User: A phenylalanine sits on a strand of my target, the DUF2185 domain-containing protein from Chitinophaga. What does a nanobody need to bind the surface around it?

The target, possibly one domain of the full protein: MNSFNDPLNTAVFTTRFVIKDGELIHHVFHHEDDGAWEFTGATQAQDDKDYMVVALEEIIMRDATVMELSDLPLGEGAYRPSKDAPWQRFELENH

The starting nanobody: QVQLVESGGGLVQAGGSLRLSCAASRRRFSLLDVAWFRQAPGKEREFVAKIGGADDSTTYGDSVKGRFTISRDKGKNTVYLQMDSLKPEDTAVYYCAAAARLNGDNTEDSYNYWGQGTQVTVSS

A model of the two together, with the target as the first chain:
């Protein structure tokens, strides 16, 4: 089982749609410019009010499949179309 | 990495006031816990004040409580430290920092993103 090297209380970005509305996490980002992790669902955030900061542990407790991405390098993201689909990794644009 | 820029420091007489600013050009700075720390020569960095990212709650170090006020302007992506009734013992380099961790304590270990600091000198 893979695990994140980051402490469980690491601040990570997500959306109110994942946290409050229960959307499935479809995208994961490991941003190169600030090292931040970001976890988002199908509903696209339109401004900062749609984003939330939570502990990494909360994301893991909601959806343990993100643990498969614990080795996702800086500057990469991952996507899946559904809960049962495998994660598909891709490079992010440089910031 | 993340760049925080402090400004507003300077020389002021005891009893005077200064307002420090902390700005960042980073994603979602308005969502992060932001704190001010200060360091006098020969001393460790000392917690001064924190504003919470989620709720704008404020916390102050005992030595500045009642004299300093931290605030945030989300429209300008800027955090301020209003320093009133300044004393010579407030002389220090003031650093802005943003949290890398949730529910961390008020020590510098809970903060991952730091500015370069701005000097505040309070003369008697």
């Amino acid at each position: 089982m893979n695990s994140f090297n980051d402490p469980l209380n690491t601040a990570v970005f997500t959306t109110r749609f994942v946290i409050k509305d229960g959307e499935l996490i479809h995208h994961v980002f490991h941003h190169e410019d600030d090292g931040a992790w970001e976890f988002t669902g199908a509903t696209q955030a339109q401004d900062d009010k749609d984003y939330m900061v939570v502990a990494l542990e909360e994301i893991i407790m909601r959806d343990a499949t993100v643990m498969e991405l614990s080795d996702l390098p800086l500057g990469e993201g991952a996507y899946r179309p559904s809960k049962d689909a495998p994660w598909q990794r891709f490079e992010l644009e440089n910031h | 990495q993340v760049q925080l820029v402090e400004s507003g420091g300077g020389l002021v007489q005891a009893g005077g006031s200064l307002r420090l600013s902390c700005a960042a050009s980073r994603r979602r700075f308005s969502l992060l816990d932001v704190a001010w720390f200060r360091q006098a020569p020969g001393k460790e960095r000392e917690f001064v004040a924190k504003i919470g990212g989620a709720d704008d709650s404020t916390t102050y170090g005992d030595s500045v409580k009642g004299r300093f006020t931290i605030s945030r302007d989300k429209g300008k992506n800027t955090v301020y430290l209003q320093m009133d009734s300044l004393k010579p013992e407030d002389t220090a380099v003031y650093y802005c920092a943003a949290a890398a961790r949730l529910n961390g304590d008020n020590t510098e270990d809970s903060y991952n993103y730091w500015g370069q600091g701005t000097q505040v000198t309070v003369s008697s």

Advisor: We can compare each variant with the baseline, meaning the best design so far. All structures and binding outcomes here come from computation, not measurement. Numbering runs sequentially along each chain, not by an antibody scheme. The first baseline is the starting nanobody, which has no reliable predicted placement on the target.

User: What does Ala54Arg do in the binder's CDR2?

Advisor: Ala54Arg leaves computed binding about the same. The long, positive arginine only grazes the target's Met52 and Val53, and the mutation is not kept.

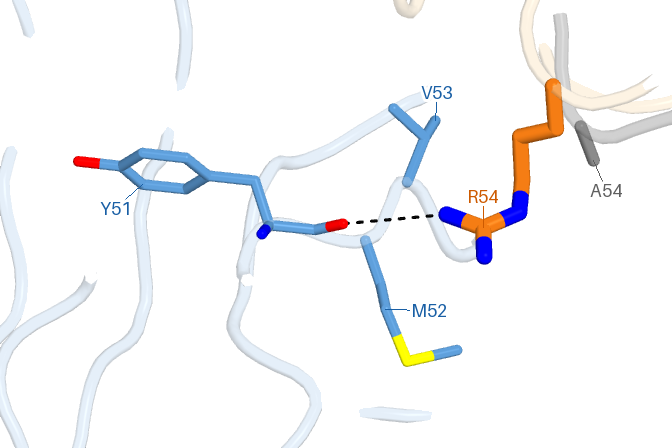
Ala54Arg is shown with the old side chain in gray, the new one in orange, and target Tyr51, Met52 and Val53 in blue. In every panel, a dashed line is a polar contact in that particular model; the text follows the consensus of the predictions, so the two can differ.

User: What about Arg26Trp in CDR1?

Advisor: Arg26Trp is predicted to make little difference. A large aromatic ring replaces a positive charge, but the binder's placement remains uncertain, so the baseline stays.

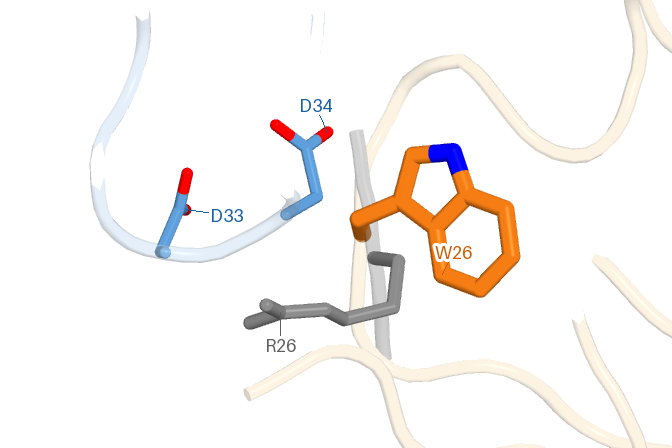
Arg26Trp is shown with target Asp33 and Asp34.

User: And Arg26Lys?

Advisor: With Arg26Lys, computed binding holds level. Lysine preserves the charge and forms a salt bridge with Asp33 in a target loop. The pairing is chemically sensible, yet it brings no predicted gain and is not carried forward.

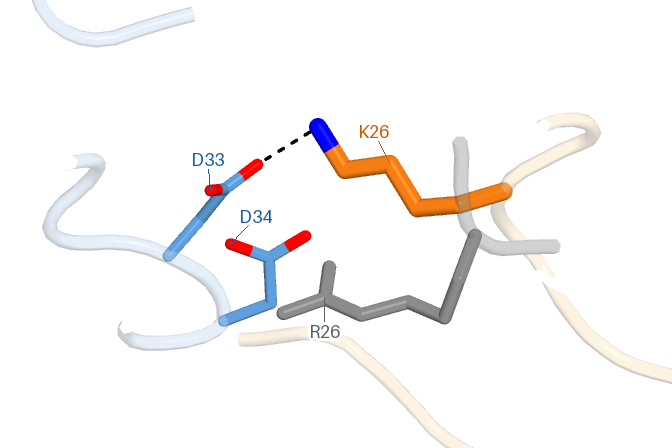
Arg26Lys is shown with target Asp33 and Asp34.

User: How does Arg28His fare in the same loop?

Advisor: The Arg28His variant is predicted to bind much like the baseline. Histidine is shorter than arginine and mostly neutral, but neither design docks clearly enough to compare contacts. Arginine stays.

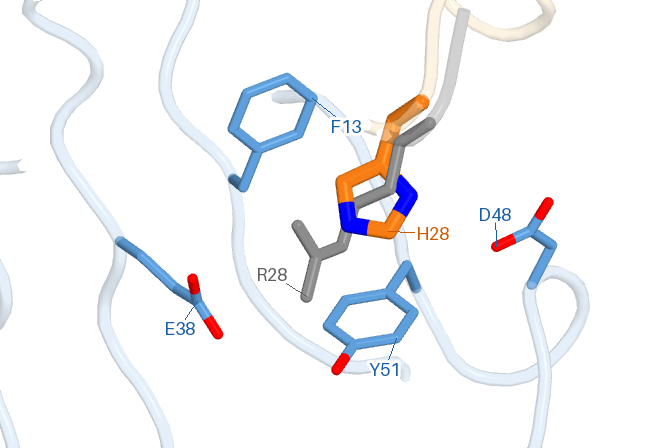
Arg28His appears with target Phe13, Glu38, Asp48 and Tyr51.

User: What happens with Ser110Glu in CDR3?

Advisor: Ser110Glu is predicted to be harmless, with no benefit either. The added acidic side chain finds no consistent partner on the target and is not kept.

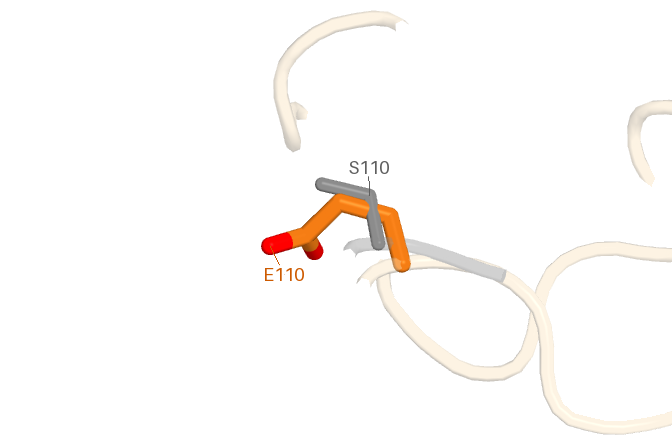
Ser110Glu is shown with no target residue near enough to draw.

User: And Leu31Lys in CDR1?

Advisor: Computed binding hardly moves with Leu31Lys. Exchanging a hydrophobic side chain for a charged one leaves the docking unresolved, and the binder keeps leucine.

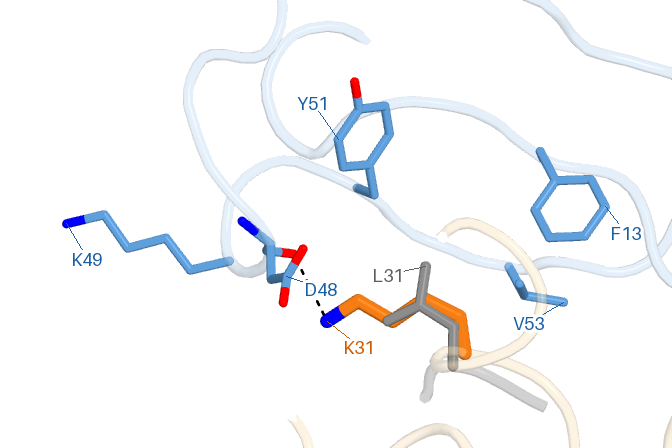
Leu31Lys appears with target Phe13, Asp48, Lys49, Tyr51 and Val53.

User: What does Arg27Thr do?

Advisor: Arg27Thr is predicted neither to improve nor to impair binding. With this small polar residue in CDR1, there is still no dependable arrangement to interpret, and the baseline stands.

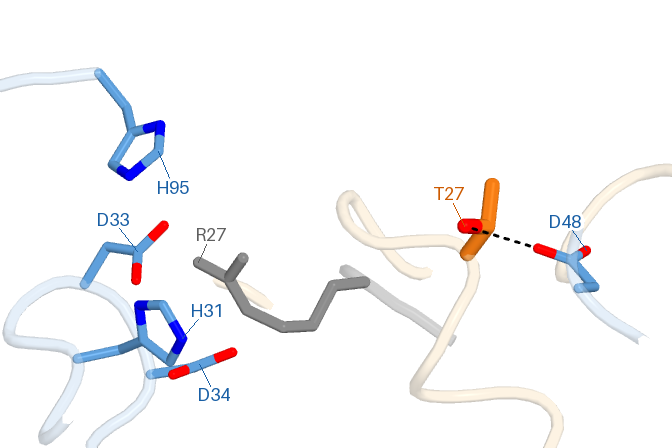
Arg27Thr is shown with target residues including His31, Asp33, Asp34 and Asp48.

User: And Arg27His at the same position?

Advisor: Arg27His also leaves computed binding about where it is. The histidine rests against the target's Asp48 and hydrogen bonds to it, as a ring nitrogen can with a carboxylate. That is not enough to displace the baseline.

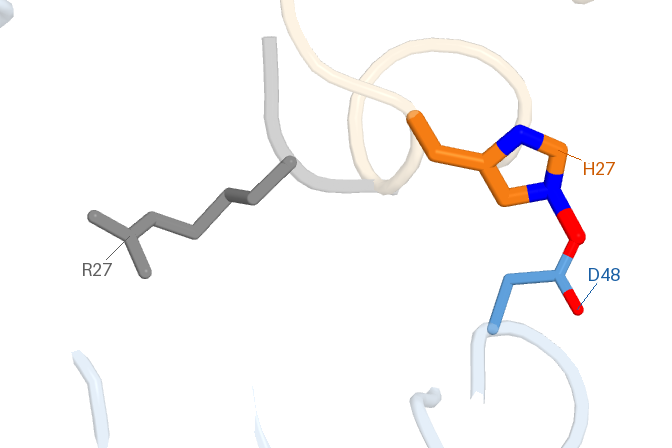
Arg27His is shown with target Asp48, the old binder superimposed on the new pose.

User: What about Arg28Lys?

Advisor: Arg28Lys is predicted to be neutral. The lysine lies against target Phe13 and Tyr51 and forms a salt bridge with target Glu38. A carbon chain with a positive tip suits such an aromatic and acidic patch, but the variant shows no overall advantage and is set aside.

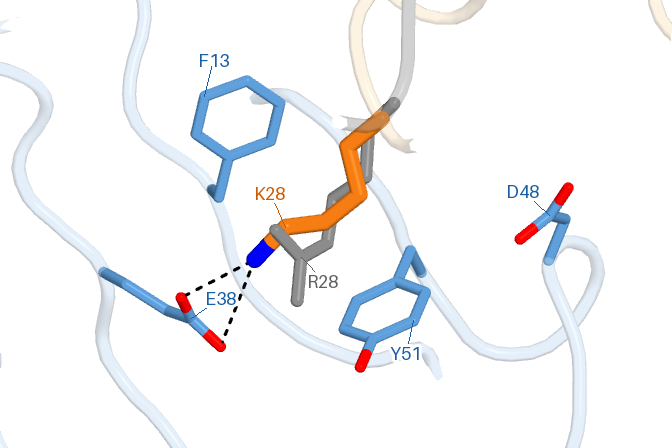
Arg28Lys appears with target Phe13, Glu38, Asp48 and Tyr51.

User: And Arg28Glu?

Advisor: Arg28Glu is predicted to impair binding and is dropped. Since arginine, histidine and lysine fare alike here, the negative charge may be repelled by the target's acidic residues. That is only an inference, because neither this variant nor the baseline has a trustworthy placement.

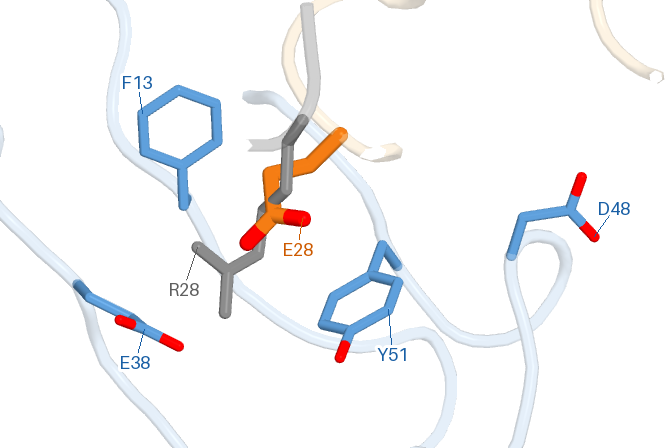
Arg28Glu appears with target Phe13, Glu38, Asp48 and Tyr51.

User: What does Ala100Lys do in CDR3?

Advisor: Computed binding goes up sharply with Ala100Lys, and this variant becomes the baseline. The previously unsettled binder now has a defined position, with its Lys100 making a backbone-to-backbone hydrogen bond to Ala11 on a target strand. Alanine has the same backbone groups, so this contact does not explain why lysine helps.

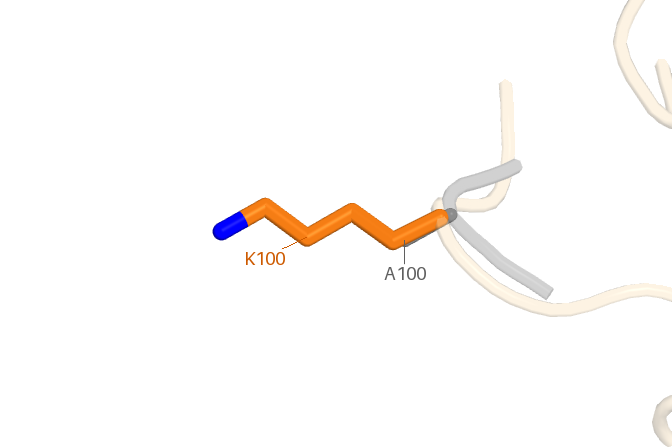
Ala100Lys is shown with no target residue near enough to draw.

User: On that baseline, what about Leu32Gly in CDR1?

Advisor: The Leu32Gly variant is predicted to bind far worse. The binder's Leu32 nestles against target Phe13 and Val53, whereas glycine merely brushes target Ala11. Binder Phe29 also loses target Phe13, and binder Leu31 loses target Tyr51, although binder Arg27 gains contact with target Asp48. The leucine probably covers a hydrophobic patch and steadies the loop, which flexible glycine cannot do. Leucine stays.

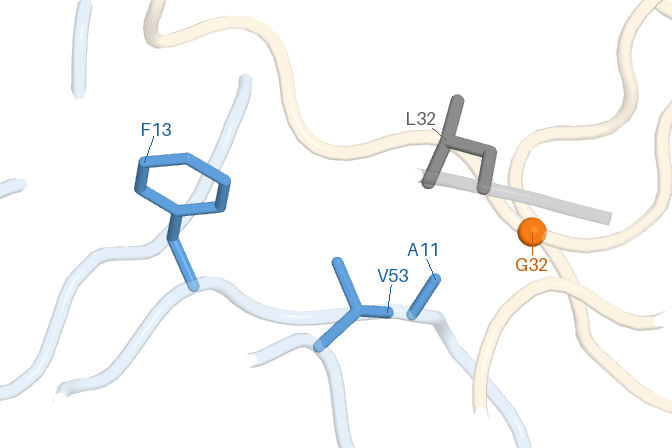
Leu32Gly is shown with target Ala11, Phe13 and Val53.

User: How does Lys100Ser fare?

Advisor: Lys100Ser is predicted to be very harmful, so lysine remains. The backbone hydrogen bond to target Ala11 survives, and the differences lie elsewhere. Binder Arg26 and Phe29 come away from target Asp33 and Phe13, respectively, while binder Leu31 meets target Phe13 and binder Tyr113 meets target Asp34. This suggests a shifted interface, but does not clearly account for so large a loss.

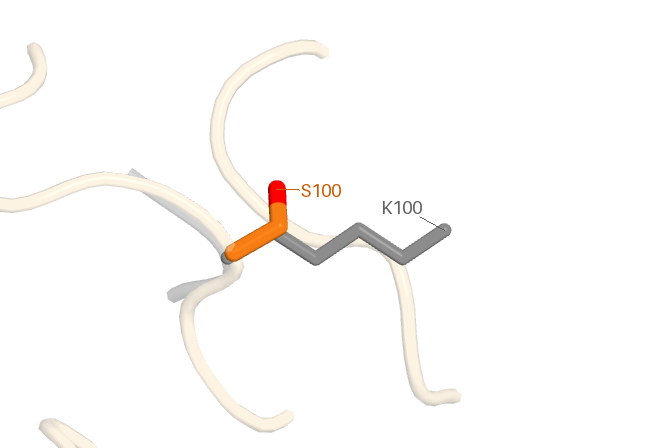
Lys100Ser is shown with no target residue near enough to draw.

User: What about Leu102Val, also in CDR3?

Advisor: With Leu102Val, computed binding goes down steeply. The binder's Leu102 hydrogen bonds through its backbone to target Asn9 and fits against target Ala11, Val53, Val54 and Ala55. Valine keeps the backbone-to-backbone bond, but loses the additional bond to Asn9 and no longer reaches Val53.

Binder Leu31 gains contact with target Phe13, and binder Tyr113 hydrogen bonds to the backbone of target Asp34, without making up the difference. Leucine's extra length seems necessary to fill this hydrophobic surface, and it is retained.

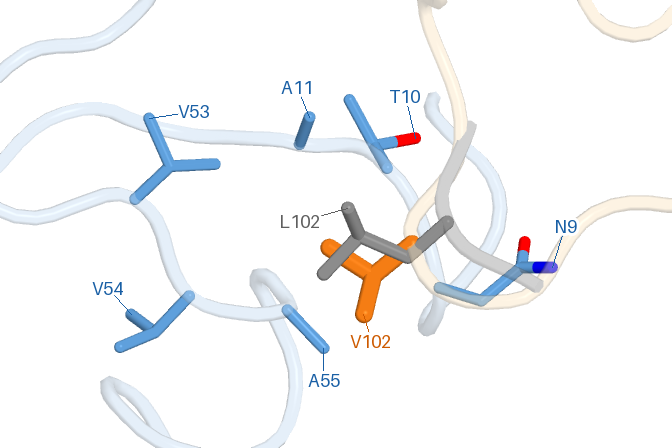
Leu102Val appears with target Asn9, Thr10, Ala11, Val53, Val54 and Ala55.

User: What does Ala54Arg do now that the binder carries Lys100?

Advisor: Here Ala54Arg is predicted to improve binding, and it joins the baseline. Alanine only skims target Val53, while arginine lies along target Val54 and forms a salt bridge with Glu58 on a target helix. Its long chain suits the valine, and its positive tip suits the acid. The same mutation is neutral in the starting design, so its value probably depends on the binder already sitting where arginine can reach these partners.

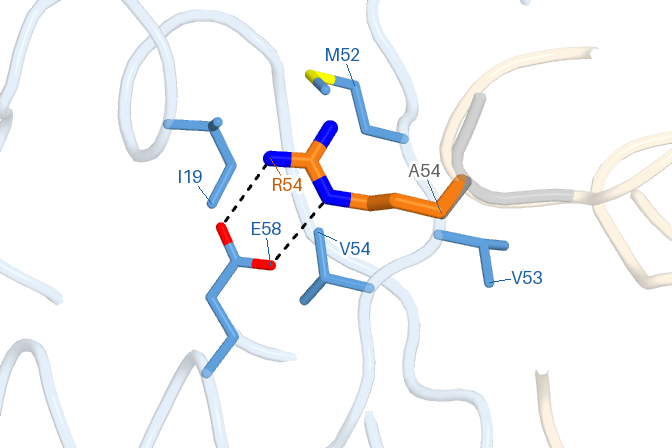
Ala54Arg appears with target Ile19, Met52, Val53, Val54 and Glu58.

User: And Phe29Leu in CDR1?

Advisor: Phe29Leu is predicted to be helpful and is carried forward. In this background, neither phenylalanine nor leucine touches the target consistently. However, the neighbouring binder Arg28 trades its salt bridge with target Glu38 for bridges to target Asp33 and Asp34, and settles against target His31. Binder Leu31 meanwhile loses target Tyr51. The benefit may be indirect, with the smaller side chain letting CDR1 present its arginine to the acidic loop.

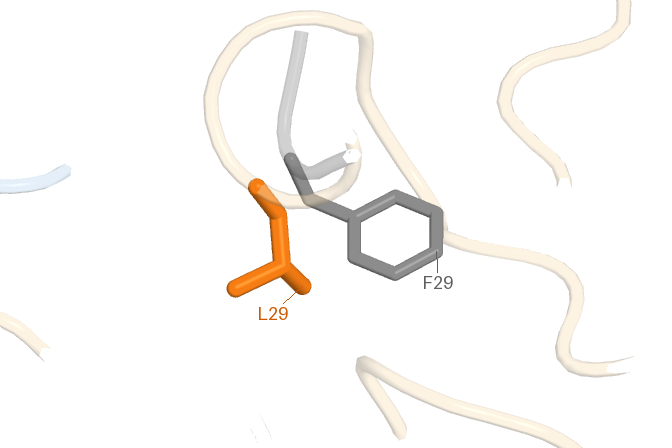
Phe29Leu is shown with no target residue near enough to draw.

User: What happens with Leu32Ile?

Advisor: Leu32Ile is predicted to impair binding severely, and the baseline keeps leucine. Isoleucine contacts target Ala11 instead of Phe13, and binder Leu31 loses its hold on target Val53. The two side chains are equal in size, but isoleucine branches closer to the backbone. Together with the glycine result, this suggests that the position needs a shape that reaches the target's aromatic ring.

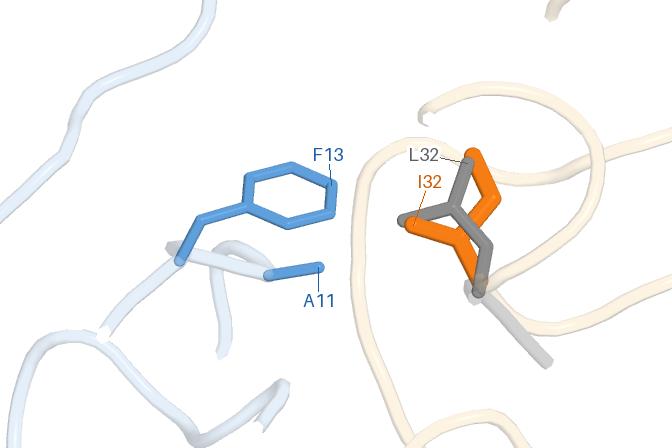
Leu32Ile is shown with target Ala11 and Phe13.

User: What about Gly53Lys in CDR2?

Advisor: Computed binding falls a long way with Gly53Lys, so glycine stays. Glycine lightly touches target Val53, while lysine finds no lasting partner. Binder Arg27, Leu31 and Arg54 lose their packing against target Tyr51, Val53 and Val54, respectively. Instead, binder Leu31 meets target Tyr51, binder Leu29 meets target Asp34, and binder Tyr113 hydrogen bonds to that aspartate's backbone. Glycine may permit a close approach or a loop shape that lysine disrupts.

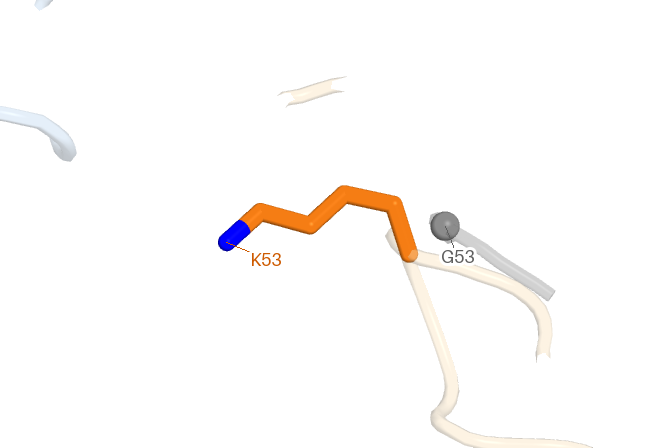
Gly53Lys is shown with the old binder superimposed on the new pose and no target residue near enough to draw.

User: And Lys100Ala, restoring the original residue?

Advisor: Lys100Ala is predicted to be harmless, leaving binding about level, and the baseline keeps lysine. Alanine makes the same backbone hydrogen bond to target Ala11. Lysine therefore looks dispensable here, despite its large effect on the starting design. Perhaps binder Arg54 and Leu29 now hold the arrangement without it, though no variant separates their roles in this.

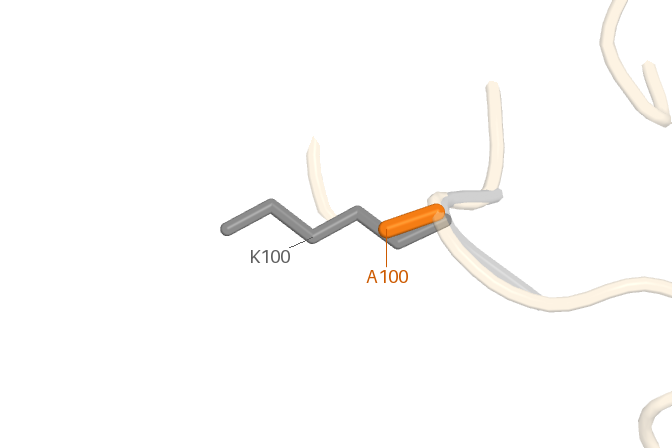
Lys100Ala is shown with no target residue near enough to draw.

User: Which design comes out best overall?

Advisor: The nanobody carrying Phe29Leu, Ala54Arg and Ala100Lys is predicted to bind far better than the start, and its interface is modelled with confidence.

Its sequence: QVQLVESGGGLVQAGGSLRLSCAASRRRLSLLDVAWFRQAPGKEREFVAKIGGRDDSTTYGDSVKGRFTISRDKGKNTVYLQMDSLKPEDTAVYYCAAAKRLNGDNTEDSYNYWGQGTQVTVSS

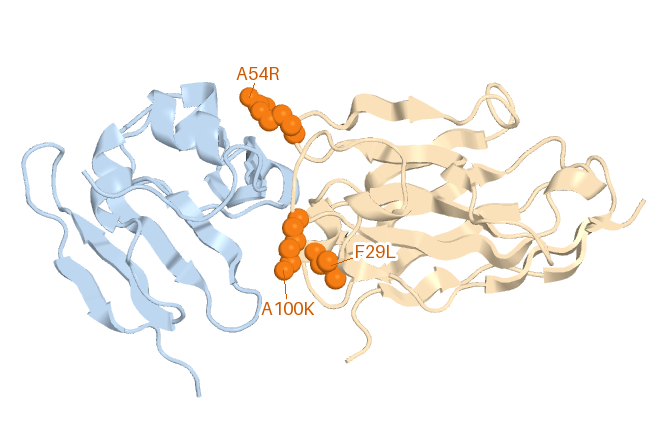
The whole final complex is shown with the target in pale blue, the binder in pale orange, and the side chains from Phe29Leu, Ala54Arg and Ala100Lys as orange spheres.

User: So what does this target want from a binder?

Advisor: The predictions favor a hydrophobic centre covered by leucines. Binder Leu31 and Leu32 meet target Phe13, with Leu31 also reaching target Val53, while binder Leu102 covers target Ala11 and Val53 through Ala55. CDR3 adds backbone hydrogen bonds from positions 100 and 102 to target Ala11 and Asn9, and its Arg101 rests on target Pro7 and Asn9.

Around that centre, they favor long, positive side chains facing acids: binder Arg28 with target Asp33 and Asp34, and binder Arg54 with target Glu58. Binder Arg27 leans on target Tyr51. The framework's Lys74 and Gly75 engage target Asp48, though no variant tests them. Leucine is preferred to phenylalanine at binder position 29, and lysine or alanine serves at 100 once the other mutations are present.

In the binder, the predictions argue against glutamate at 28, lysine in place of Gly53, and serine at 100, each in the background where it is tried. They also favor keeping Leu32 and Leu102, where even close relatives, isoleucine and valine respectively, sharply reduce computed binding.